# Designing a minibinder against a DUF4426 domain

A proline sits in the first turn of a helix on the DUF4426 domain-containing protein from Methylophaga sp., with a cluster of leucines just beyond it. On one side lie loops bearing lysine and arginine, and on the other run strands of mixed polar and nonpolar character. This is the site for our 94-residue helical minibinder. All structures and binding outcomes here come from computation, not from measurement.

The target sequence: MNKSFLQSVLSIVILMMTFSAQAQALWGETTLGMTPSEVIKMVEGSYLNEEGDTLETGAKELVQLDDLRVIKELYNVKFYFIDDALTQVTLNLIKQRSFPLTLLVFQSLTDALSSKYGKPLSRKIDSIKRIKTADAYWLSDGTIIDLQVKAVDDDPTSLNITYQLHLDPQQKSSTDLENL

The starting binder: NITEEIIRILLPIIKSLLDQLAEKYKGDKEKMAVINLFQIAYNELEDQFNTGSGDLEDIKNALISFLKWVLRFARKAAQGDLSEFKDIARAYAQ

Backbone model:
């Protein structure tokens, strides 16, 4: 059984379960609130990473997937948990280049993500002093997809794609507040 | 090898295209800022190839993607629609 077929079947099953249960889709087959064990079962090749990062939110990387190929580039995928519940997935470009060369990847990713999710809600390339950034984000069914590029001086440029729950208060509908 | 031969064909084609764009839009600050960014990216890819500091397949794939991006710019610039390149122009006008 090849990886593409298995991943497709698992994605369909997870999607059906999340629509009926309460789980919010994050990335690929994963949903908000999954435990590290559930992510490892869902994501072929992923593993526990006890030396993972901790975000300012307190979310800790407990699961990682190495060398995921996306559009001719390789990414390390990091899964972040608060109290063993999945809250964020981040794809990190492995090969670091200059900002101009990384913009090629940014443009290709922006085209692909826009094809999947529609036009970005925001797209901005900026330069403030020694910091250059390129940012784009999409909203899909309550999930923010945030593509970020950052370079400081002539340092190698970082690129990542972050999937997380949309927590912007401006996105709360007036119906959420009607009975107050 | 075949990958190296493809790179040797692509480099002068892309360089010629960038030179033609720079001449065509000489004096147009917005378009020239984007062209200058393209020239920086080209020089880095050429340097990686000439010094052997990069993987040949990566360099080839980057050059193909880069050519598509430059051609997209050329088409949009000719149509007068630089909306997707304005942020780049502003960031690289320095």
């Amino acid at each position: 059984m090849n990886k593409s077929f298995l991943q497709s079947v698992l994605s369909i099953v997870i999607l059906m379960m999340t629509f009926s249960a309460q789980a919010q889709a994050l990335w690929g087959e994963t949903t908000l609130g999954m435990t590290p064990s559930e992510v490892i079962k869902m994501v072929e090749g992923s593993y526990l990473n006890e030396e993972g990062d901790t975000l300012e939110t307190g979310a800790k990387e407990l699961v990682q997937l190495d060398d995921l190929r996306v559009i001719k580039e390789l990414y390390n995928v990091k899964f972040y948990f608060i109290d063993d519940a999945l809250t964020q997935v981040t794809l990190n470009l492995i090969k670091q280049r200059s900002f101009p060369l990384t913009l090629l990847v940014f443009q290709s990713l922006t085209d692909a993500l826009s094809s999947k999710y529609g036009k970005p809600l925001s797209r901005k390339i900026d330069s403030i002093k020694r910091i250059k950034t390129a940012d784009a984000y999409w909203l899909s069914d309550g999930t923010i997809i945030d593509l970020q590029v950052k370079a400081v001086d002539d340092d190698p440029t970082s690129l990542n794609i972050t999937y997380q729950l949309h927590l912007d208060p401006q996105q709360k509908s007036s119906t959420d507040l009607e009975n107050l | 090898n075949i990958t190296e031969e493809i790179i040797r064909i692509l480099l002068p084609i892309i360089k010629s295209l960038l030179d033609q764009l720079a001449e065509k839009y000489k004096g147009d600050k917005e378009k020239m800022a984007v062209i200058n960014l393209f020239q920086i990216a080209y020089n880095e890819l050429e340097d990686q190839f000439n010094t052997g500091s990069g993987d040949l397949e990566d360099i080839k794939n980057a050059l193909i993607s880069f050519l598509k991006w430059v051609l997209r710019f050329a088409r949009k610039a000719a149509q007068g629609d630089l909306s997707e390149f304005k942020d780049i122009a502003r960031a690289y006008a320095q």

Each candidate edits the binder and is compared with the baseline, the best design so far. The first baseline is the starting binder, which the model cannot place on the target with confidence.

## The target helix and its surroundings

Q: What happens with p.Phe66Leu, in the binder's third helix?

A: The candidate is expected to be a much stronger binder, and it becomes the baseline. Binder Leu66 rests against target Leu104, a natural pairing of two nonpolar side chains. Since the phenylalanine design has no reliable placement, there are no old contacts to compare. One plausible reading is that leucine fits where a larger, rigid ring does not.

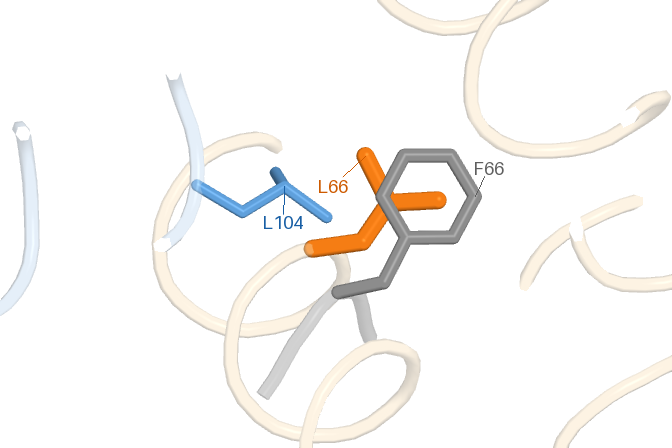
The p.Phe66Leu edit beside target Leu104, with the old side chain in gray, the new one in orange and target residues in blue. These views use one predicted model apiece and draw its polar contacts as dashes; the description keeps to bonds found in a majority of the models.

Q: In the same helix, what do p.Ala62Leu and p.Ser65Ala do together?

A: By the model, this pair makes binding far more likely, and both edits are carried forward. Binder Ala62 only grazes target Leu104, whereas Leu62 lies against both Leu104 and Arg97. Binder Ser65 gives up a hydrogen bond to target Ser108, leaving an alanine that lightly brushes Ser108 and Leu104. Elsewhere, binder Asp58 gains a salt bridge to target Arg97, though it also comes near the like-charged Glu73. Fuller burial of the target leucine may outweigh the lost hydrogen bond, but we cannot divide the credit between the edits.

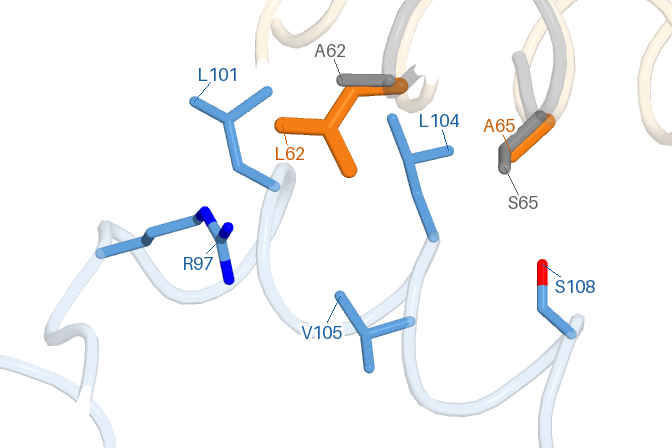
The p.Ala62Leu and p.Ser65Ala edits with target Arg97, Leu101, Leu104, Val105 and Ser108.

Q: How does p.Trp69Asn, further along helix 3, fare?

A: It is predicted to be harmful, so the baseline stays. Binder Trp69 spreads across target Leu103, Leu104 and Gln107, while the small, polar asparagine reaches only Gln107. Binder Leu37 also loses its contact with target Leu103. A new contact between binder Tyr92 and target Lys132 apparently does not make up for uncovering the leucines.

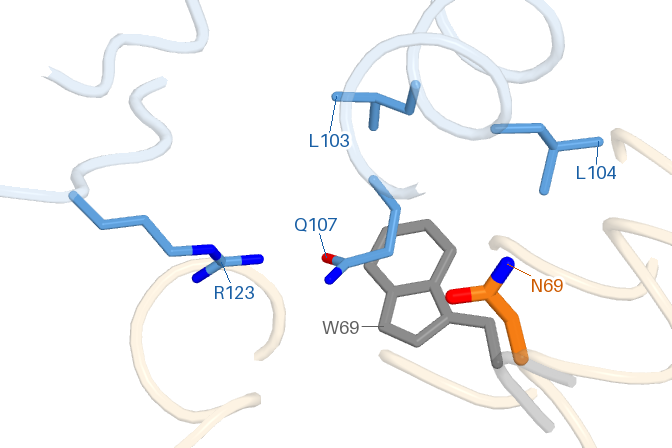
The p.Trp69Asn edit with target Leu103, Leu104, Gln107 and Arg123.

Q: What about p.Gln48Asn in helix 2, combined with p.Ala91Lys in helix 4?

A: A much weaker binder is expected, and neither edit is kept. Binder residue 48 skims target Leu101 in either form. At position 91, alanine's faint contact with target Ser127 gives way to lysine lying against Asp126, with no salt bridge appearing despite the opposite charges. Binder Tyr92 picks up target Lys132, but binder Asp87 loses its salt bridge to target Arg123. That loss may matter, although neither edit can be blamed alone.

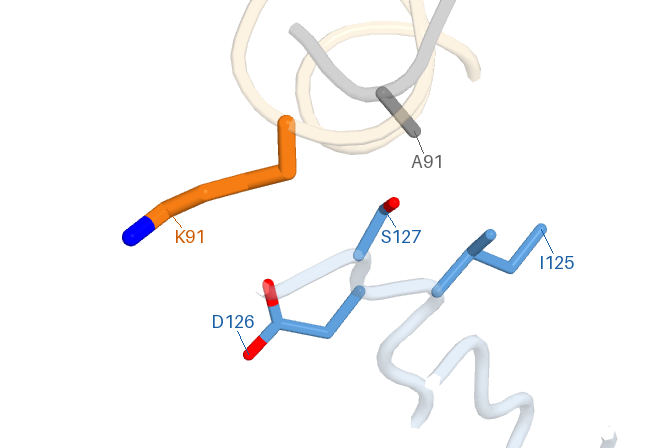
The p.Ala91Lys edit with target Ile125, Asp126 and Ser127.

Q: What does the model make of p.Trp69His?

A: It finds this candidate far less likely to bind, and the tryptophan stays. Binder His69 keeps the contact with target Gln107 but lets go of Leu103 and Leu104. Histidine is aromatic, yet smaller and more polar than tryptophan, which suggests that the position needs a broad nonpolar surface and not just a ring. The contacts do not explain why it fares worse than asparagine.

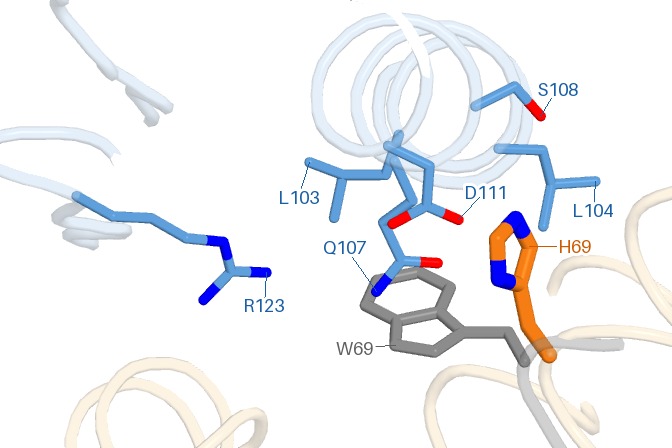
The p.Trp69His edit with target Leu103, Leu104, Gln107, Ser108, Asp111 and Arg123.

## The charged loops and the start of the helix

Q: What follows from p.Asp58Lys in helix 3, together with p.Tyr92Leu in helix 4?

A: The pair is predicted to be very harmful and is dropped. Binder Asp58 forms salt bridges with target Lys95 and Arg97, while sitting near Glu73. Lysine trades these for a salt bridge to target Glu73 and a hydrogen bond to the backbone of target Lys72, and it approaches the like-charged target Arg69. Meanwhile binder Tyr92 had leaned on target Phe99, and Leu92 finds no lasting partner, though binder Ala91 now meets target Asp126. The charge reversal, the lost aromatic contact or both could be responsible.

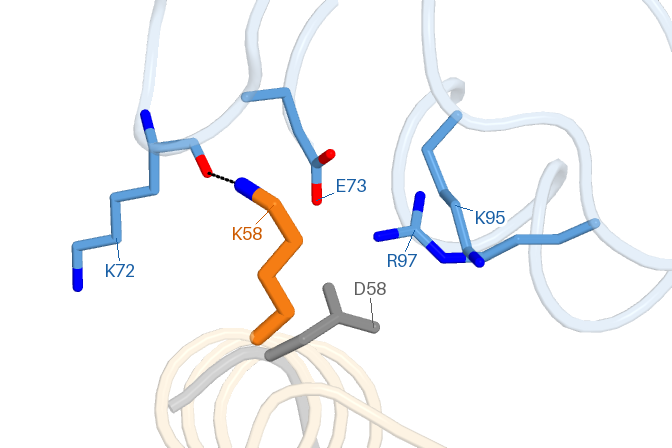
The p.Asp58Lys edit with target Lys72, Glu73, Lys95 and Arg97.

Q: In the binder's second helix, does p.Ile40Leu matter?

A: The edit is predicted to be harmless but no real help, so the baseline keeps isoleucine. Both side chains sit against target Pro100. They have the same size and differ in branching, and the nonpolar proline ring seems to accept either shape.

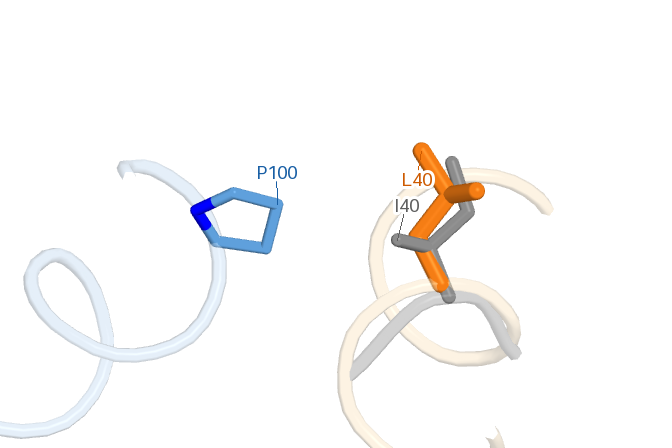
The p.Ile40Leu edit beside target Pro100.

Q: And p.Glu44Gln, one turn along?

A: This candidate is about as likely to bind as the baseline, by the model, and is not adopted. Glutamate and glutamine at binder position 44 each form a hydrogen bond with target Ser98 and lie along Leu101. Reach and hydrogen bonding appear to be what this position supplies, with the charge making little difference.

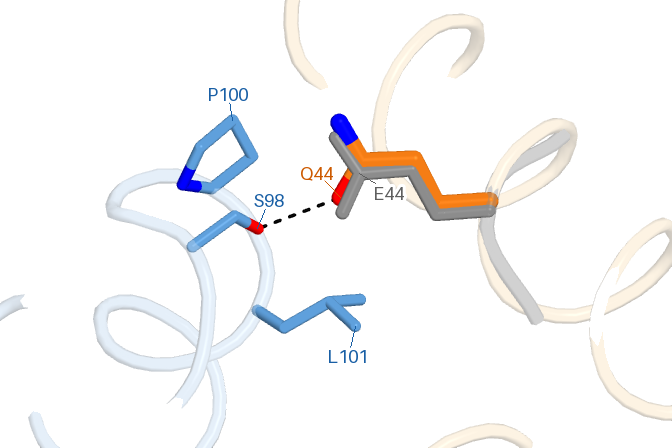
The p.Glu44Gln edit with target Ser98, Pro100 and Leu101.

Q: How do p.Leu45Ile in helix 2 and p.Leu62Tyr in helix 3 fare as a pair?

A: They are expected to give a far weaker binder, and both leucines remain. Binder residue 45 touches target Leu101 before and after. Binder Tyr62 keeps the contacts with target Arg97 and Leu104 and adds a hydrogen bond to Arg97. Binder Asn61 also gains a hydrogen bond to target Lys72, and binder Asp58 is no longer close to target Glu73. These changes look favorable, so the contacts do not account for the result. Tyrosine may be too bulky, or isoleucine's branching may disturb the binder's own packing.

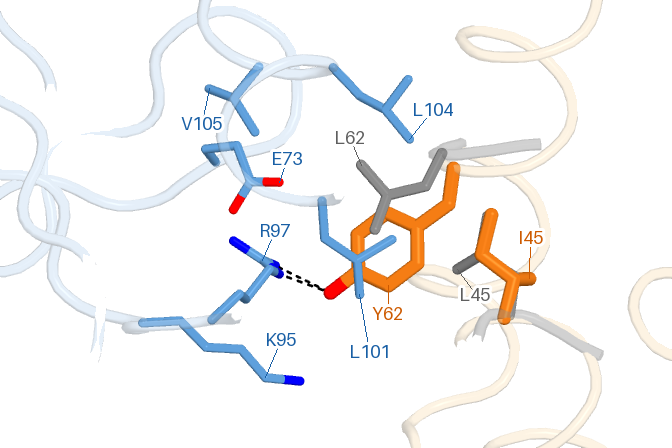
The p.Leu62Tyr and p.Leu45Ile edits with target Glu73, Lys95, Arg97, Leu101, Leu104 and Val105.

Q: What is the effect of p.Leu37Gln, in helix 2?

A: The model makes this candidate less likely to bind, so leucine is retained. Binder Leu37 covers target Pro100 and Leu103, whereas glutamine holds no stable contact with the target. Its polar amide is probably a poor match for that nonpolar surface. New contacts from binder Ala91 to target Asp126, and from binder Tyr92 to target Ser127, do not appear to compensate.

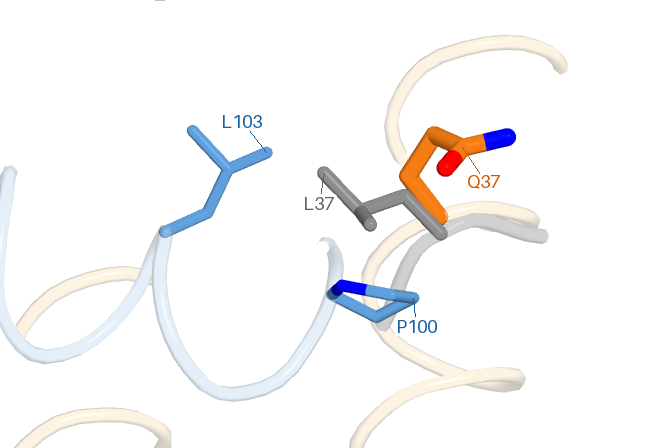
The p.Leu37Gln edit with target Pro100 and Leu103.

Q: Back at the loops, what does p.Asp58Glu do?

A: It is predicted to be essentially neutral, and aspartate stays. Binder Glu58 preserves the salt bridges to target Lys95 and Arg97 and avoids the close approach to Glu73. Relieving that like-charge pairing brings no clear benefit, which suggests it costs little. Either acid seems able to serve the basic pair.

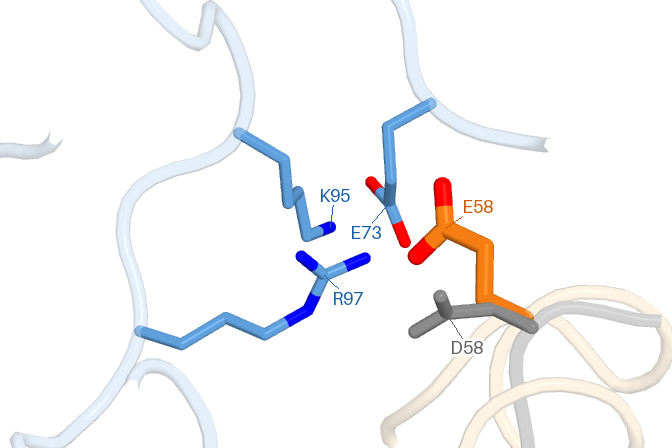
The p.Asp58Glu edit with target Glu73, Lys95 and Arg97.

## The helix face and the flanking strands and loops

Q: What comes of p.Leu62Trp in helix 3 with p.Asp87Glu in helix 4?

A: Binding becomes far less likely, by the model, and the pair is set aside. In the baseline, binder Leu62 fits against target Arg97 and Leu104. Binder Asp87 forms a salt bridge with target Arg123, lies against Ile125 and hydrogen bonds to its backbone. With the edits, the model can no longer settle on how the proteins meet. Tryptophan may crowd its space, as tyrosine may have done, but the longer acid could also upset the strand contacts.

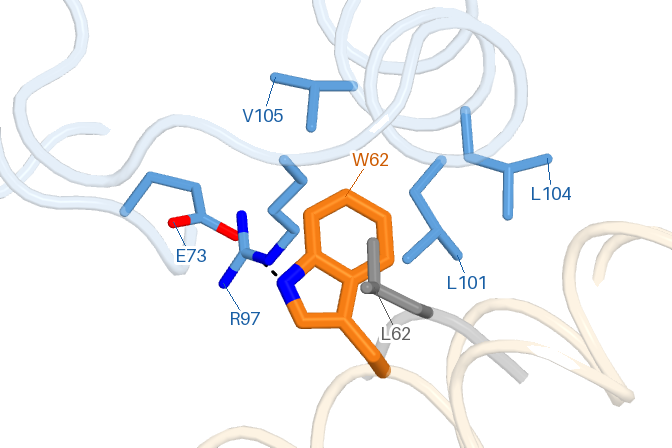
The p.Leu62Trp edit with target Glu73, Arg97, Leu101, Leu104 and Val105.

Q: What happens when helix 2 receives p.Ala41Trp?

A: The prediction is that it does great harm, so alanine stays. Binder Ala41 is in only slight contact with target Pro100, Leu101 and Leu104. Tryptophan presses against these and Leu103, and hydrogen bonds to the Pro100 backbone. Binder Glu44 gains target Pro100, while binder Lys68 and Trp69 reach target Asp111. However, binder Leu37 loses target Pro100 and Leu103, and binder Leu66 loses target Leu104. The large ring seems to act as a wedge, making its own contacts by displacing its neighbors.

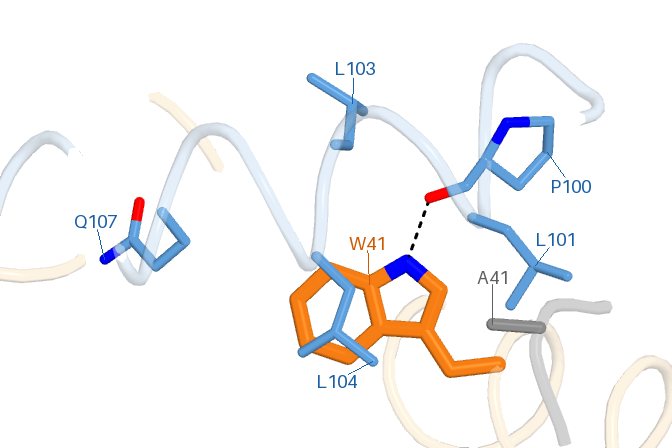
The p.Ala41Trp edit with target Pro100, Leu101, Leu103, Leu104 and Gln107.

Q: Where does p.Trp69Gly leave the design?

A: It is expected to be a much weaker binder, and the baseline is unchanged. With no side chain, binder Gly69 keeps none of tryptophan's contacts with target Leu103, Leu104 and Gln107. Binder Leu37 also loses target Leu103, and binder Asp87 loses its salt bridge to target Arg123. Glycine may loosen the helix as well, but the common thread with asparagine and histidine is lost coverage of the target's leucines.

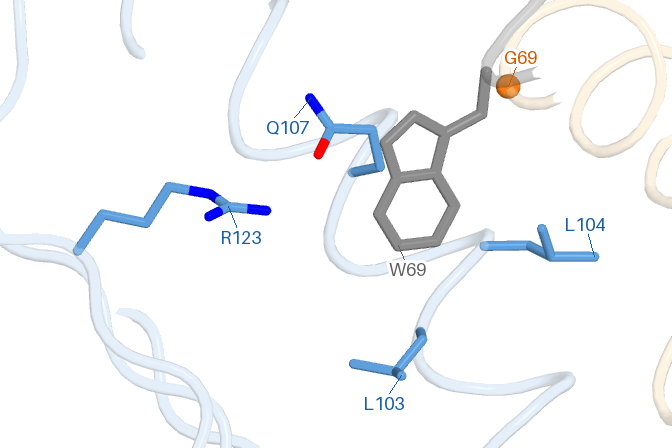
The p.Trp69Gly edit with target Leu103, Leu104, Gln107 and Arg123.

Q: Facing the strands, how does p.Ala91Val fare?

A: This edit is predicted to be helpful, and it joins the baseline. Where binder Ala91 just brushes target Ser127, valine settles against Ile125, Asp126 and Ser127. Its compact, nonpolar branch probably fills a shallow gap along the strand. The earlier lysine at this position made no such contact with Ile125, although it came with a second edit.

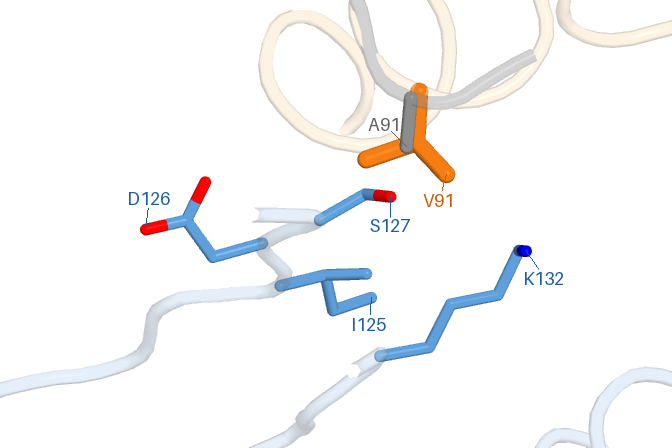
The p.Ala91Val edit with target Ile125, Asp126, Ser127 and Lys132.

Q: What do p.Asn61Asp in helix 3 and p.Glu84Gln in helix 4 bring?

A: The expected binding is about unchanged, and neither edit is carried forward. Binder Asn61 rests against target Lys72, and aspartate adds a salt bridge to that contact. Binder residue 84 keeps its backbone hydrogen bond to target Arg123 with either side chain. Elsewhere, binder Arg72 gains a salt bridge to target Asp111, while binder Arg90 loses one to target Asp126. These changes may offset each other, or each may be worth little.

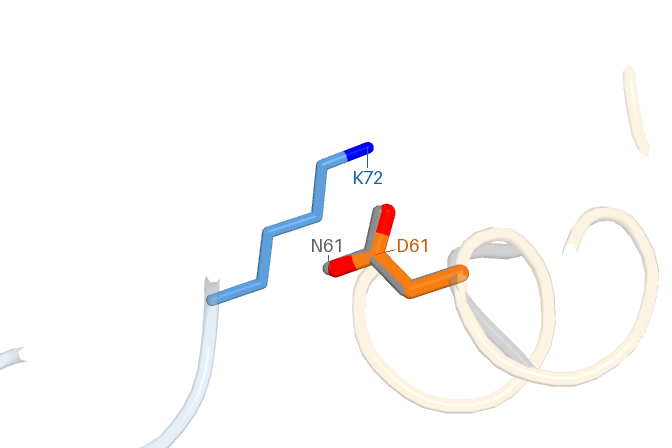
The p.Asn61Asp edit beside target Lys72.

## What this target wants from a binder

The best design carries p.Ala62Leu, p.Ser65Ala, p.Phe66Leu and p.Ala91Val. It is expected to be a far stronger binder than the start, and its interface is modelled with confidence.

The final binder: NITEEIIRILLPIIKSLLDQLAEKYKGDKEKMAVINLFQIAYNELEDQFNTGSGDLEDIKNLLIALLKWVLRFARKAAQGDLSEFKDIARVYAQ

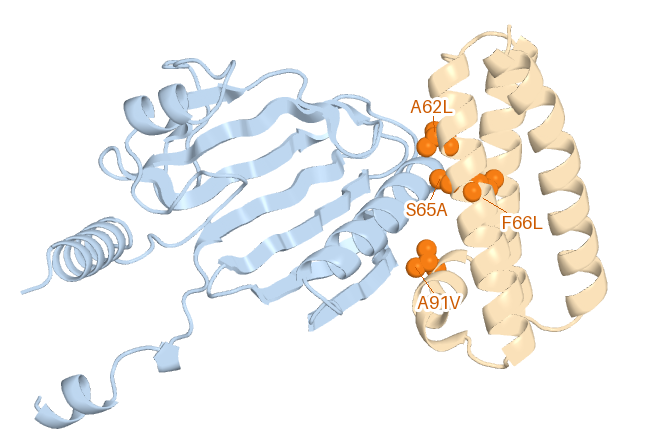
The whole final complex, with the target in pale blue, the binder in pale orange and the side chains that differ from the start as orange spheres.

The predictions favor well-fitted nonpolar coverage of the target helix. Binder Leu62 and Leu66 meet target Leu104, and the broad ring of binder Trp69 spans Leu103, Leu104 and Gln107. Binder Leu37 covers target Pro100 and Leu103, aided at the proline by isoleucine or leucine at position 40. Binder Leu45 meets target Leu101, and position 41 is best left small.

Around that core, the predictions favor an acid at binder position 58 for target Lys95 and Arg97, and accept glutamate or glutamine at 44 for target Ser98. On the strand, they prefer a compact nonpolar valine at binder position 91. It joins binder Asp87, Ile88 and Arg90 around target Ile125, with Arg90 also pairing with target Asp126.

The model argues against smaller or more polar replacements for binder Trp69, glutamine at 37, tryptophan at 41 and phenylalanine at 66. Large rings at 62 and lysine at 58 or 91 are also suspect, though each was tried only alongside another edit. An added contact is no guarantee of better predicted binding, especially when it displaces the nonpolar contacts already in place.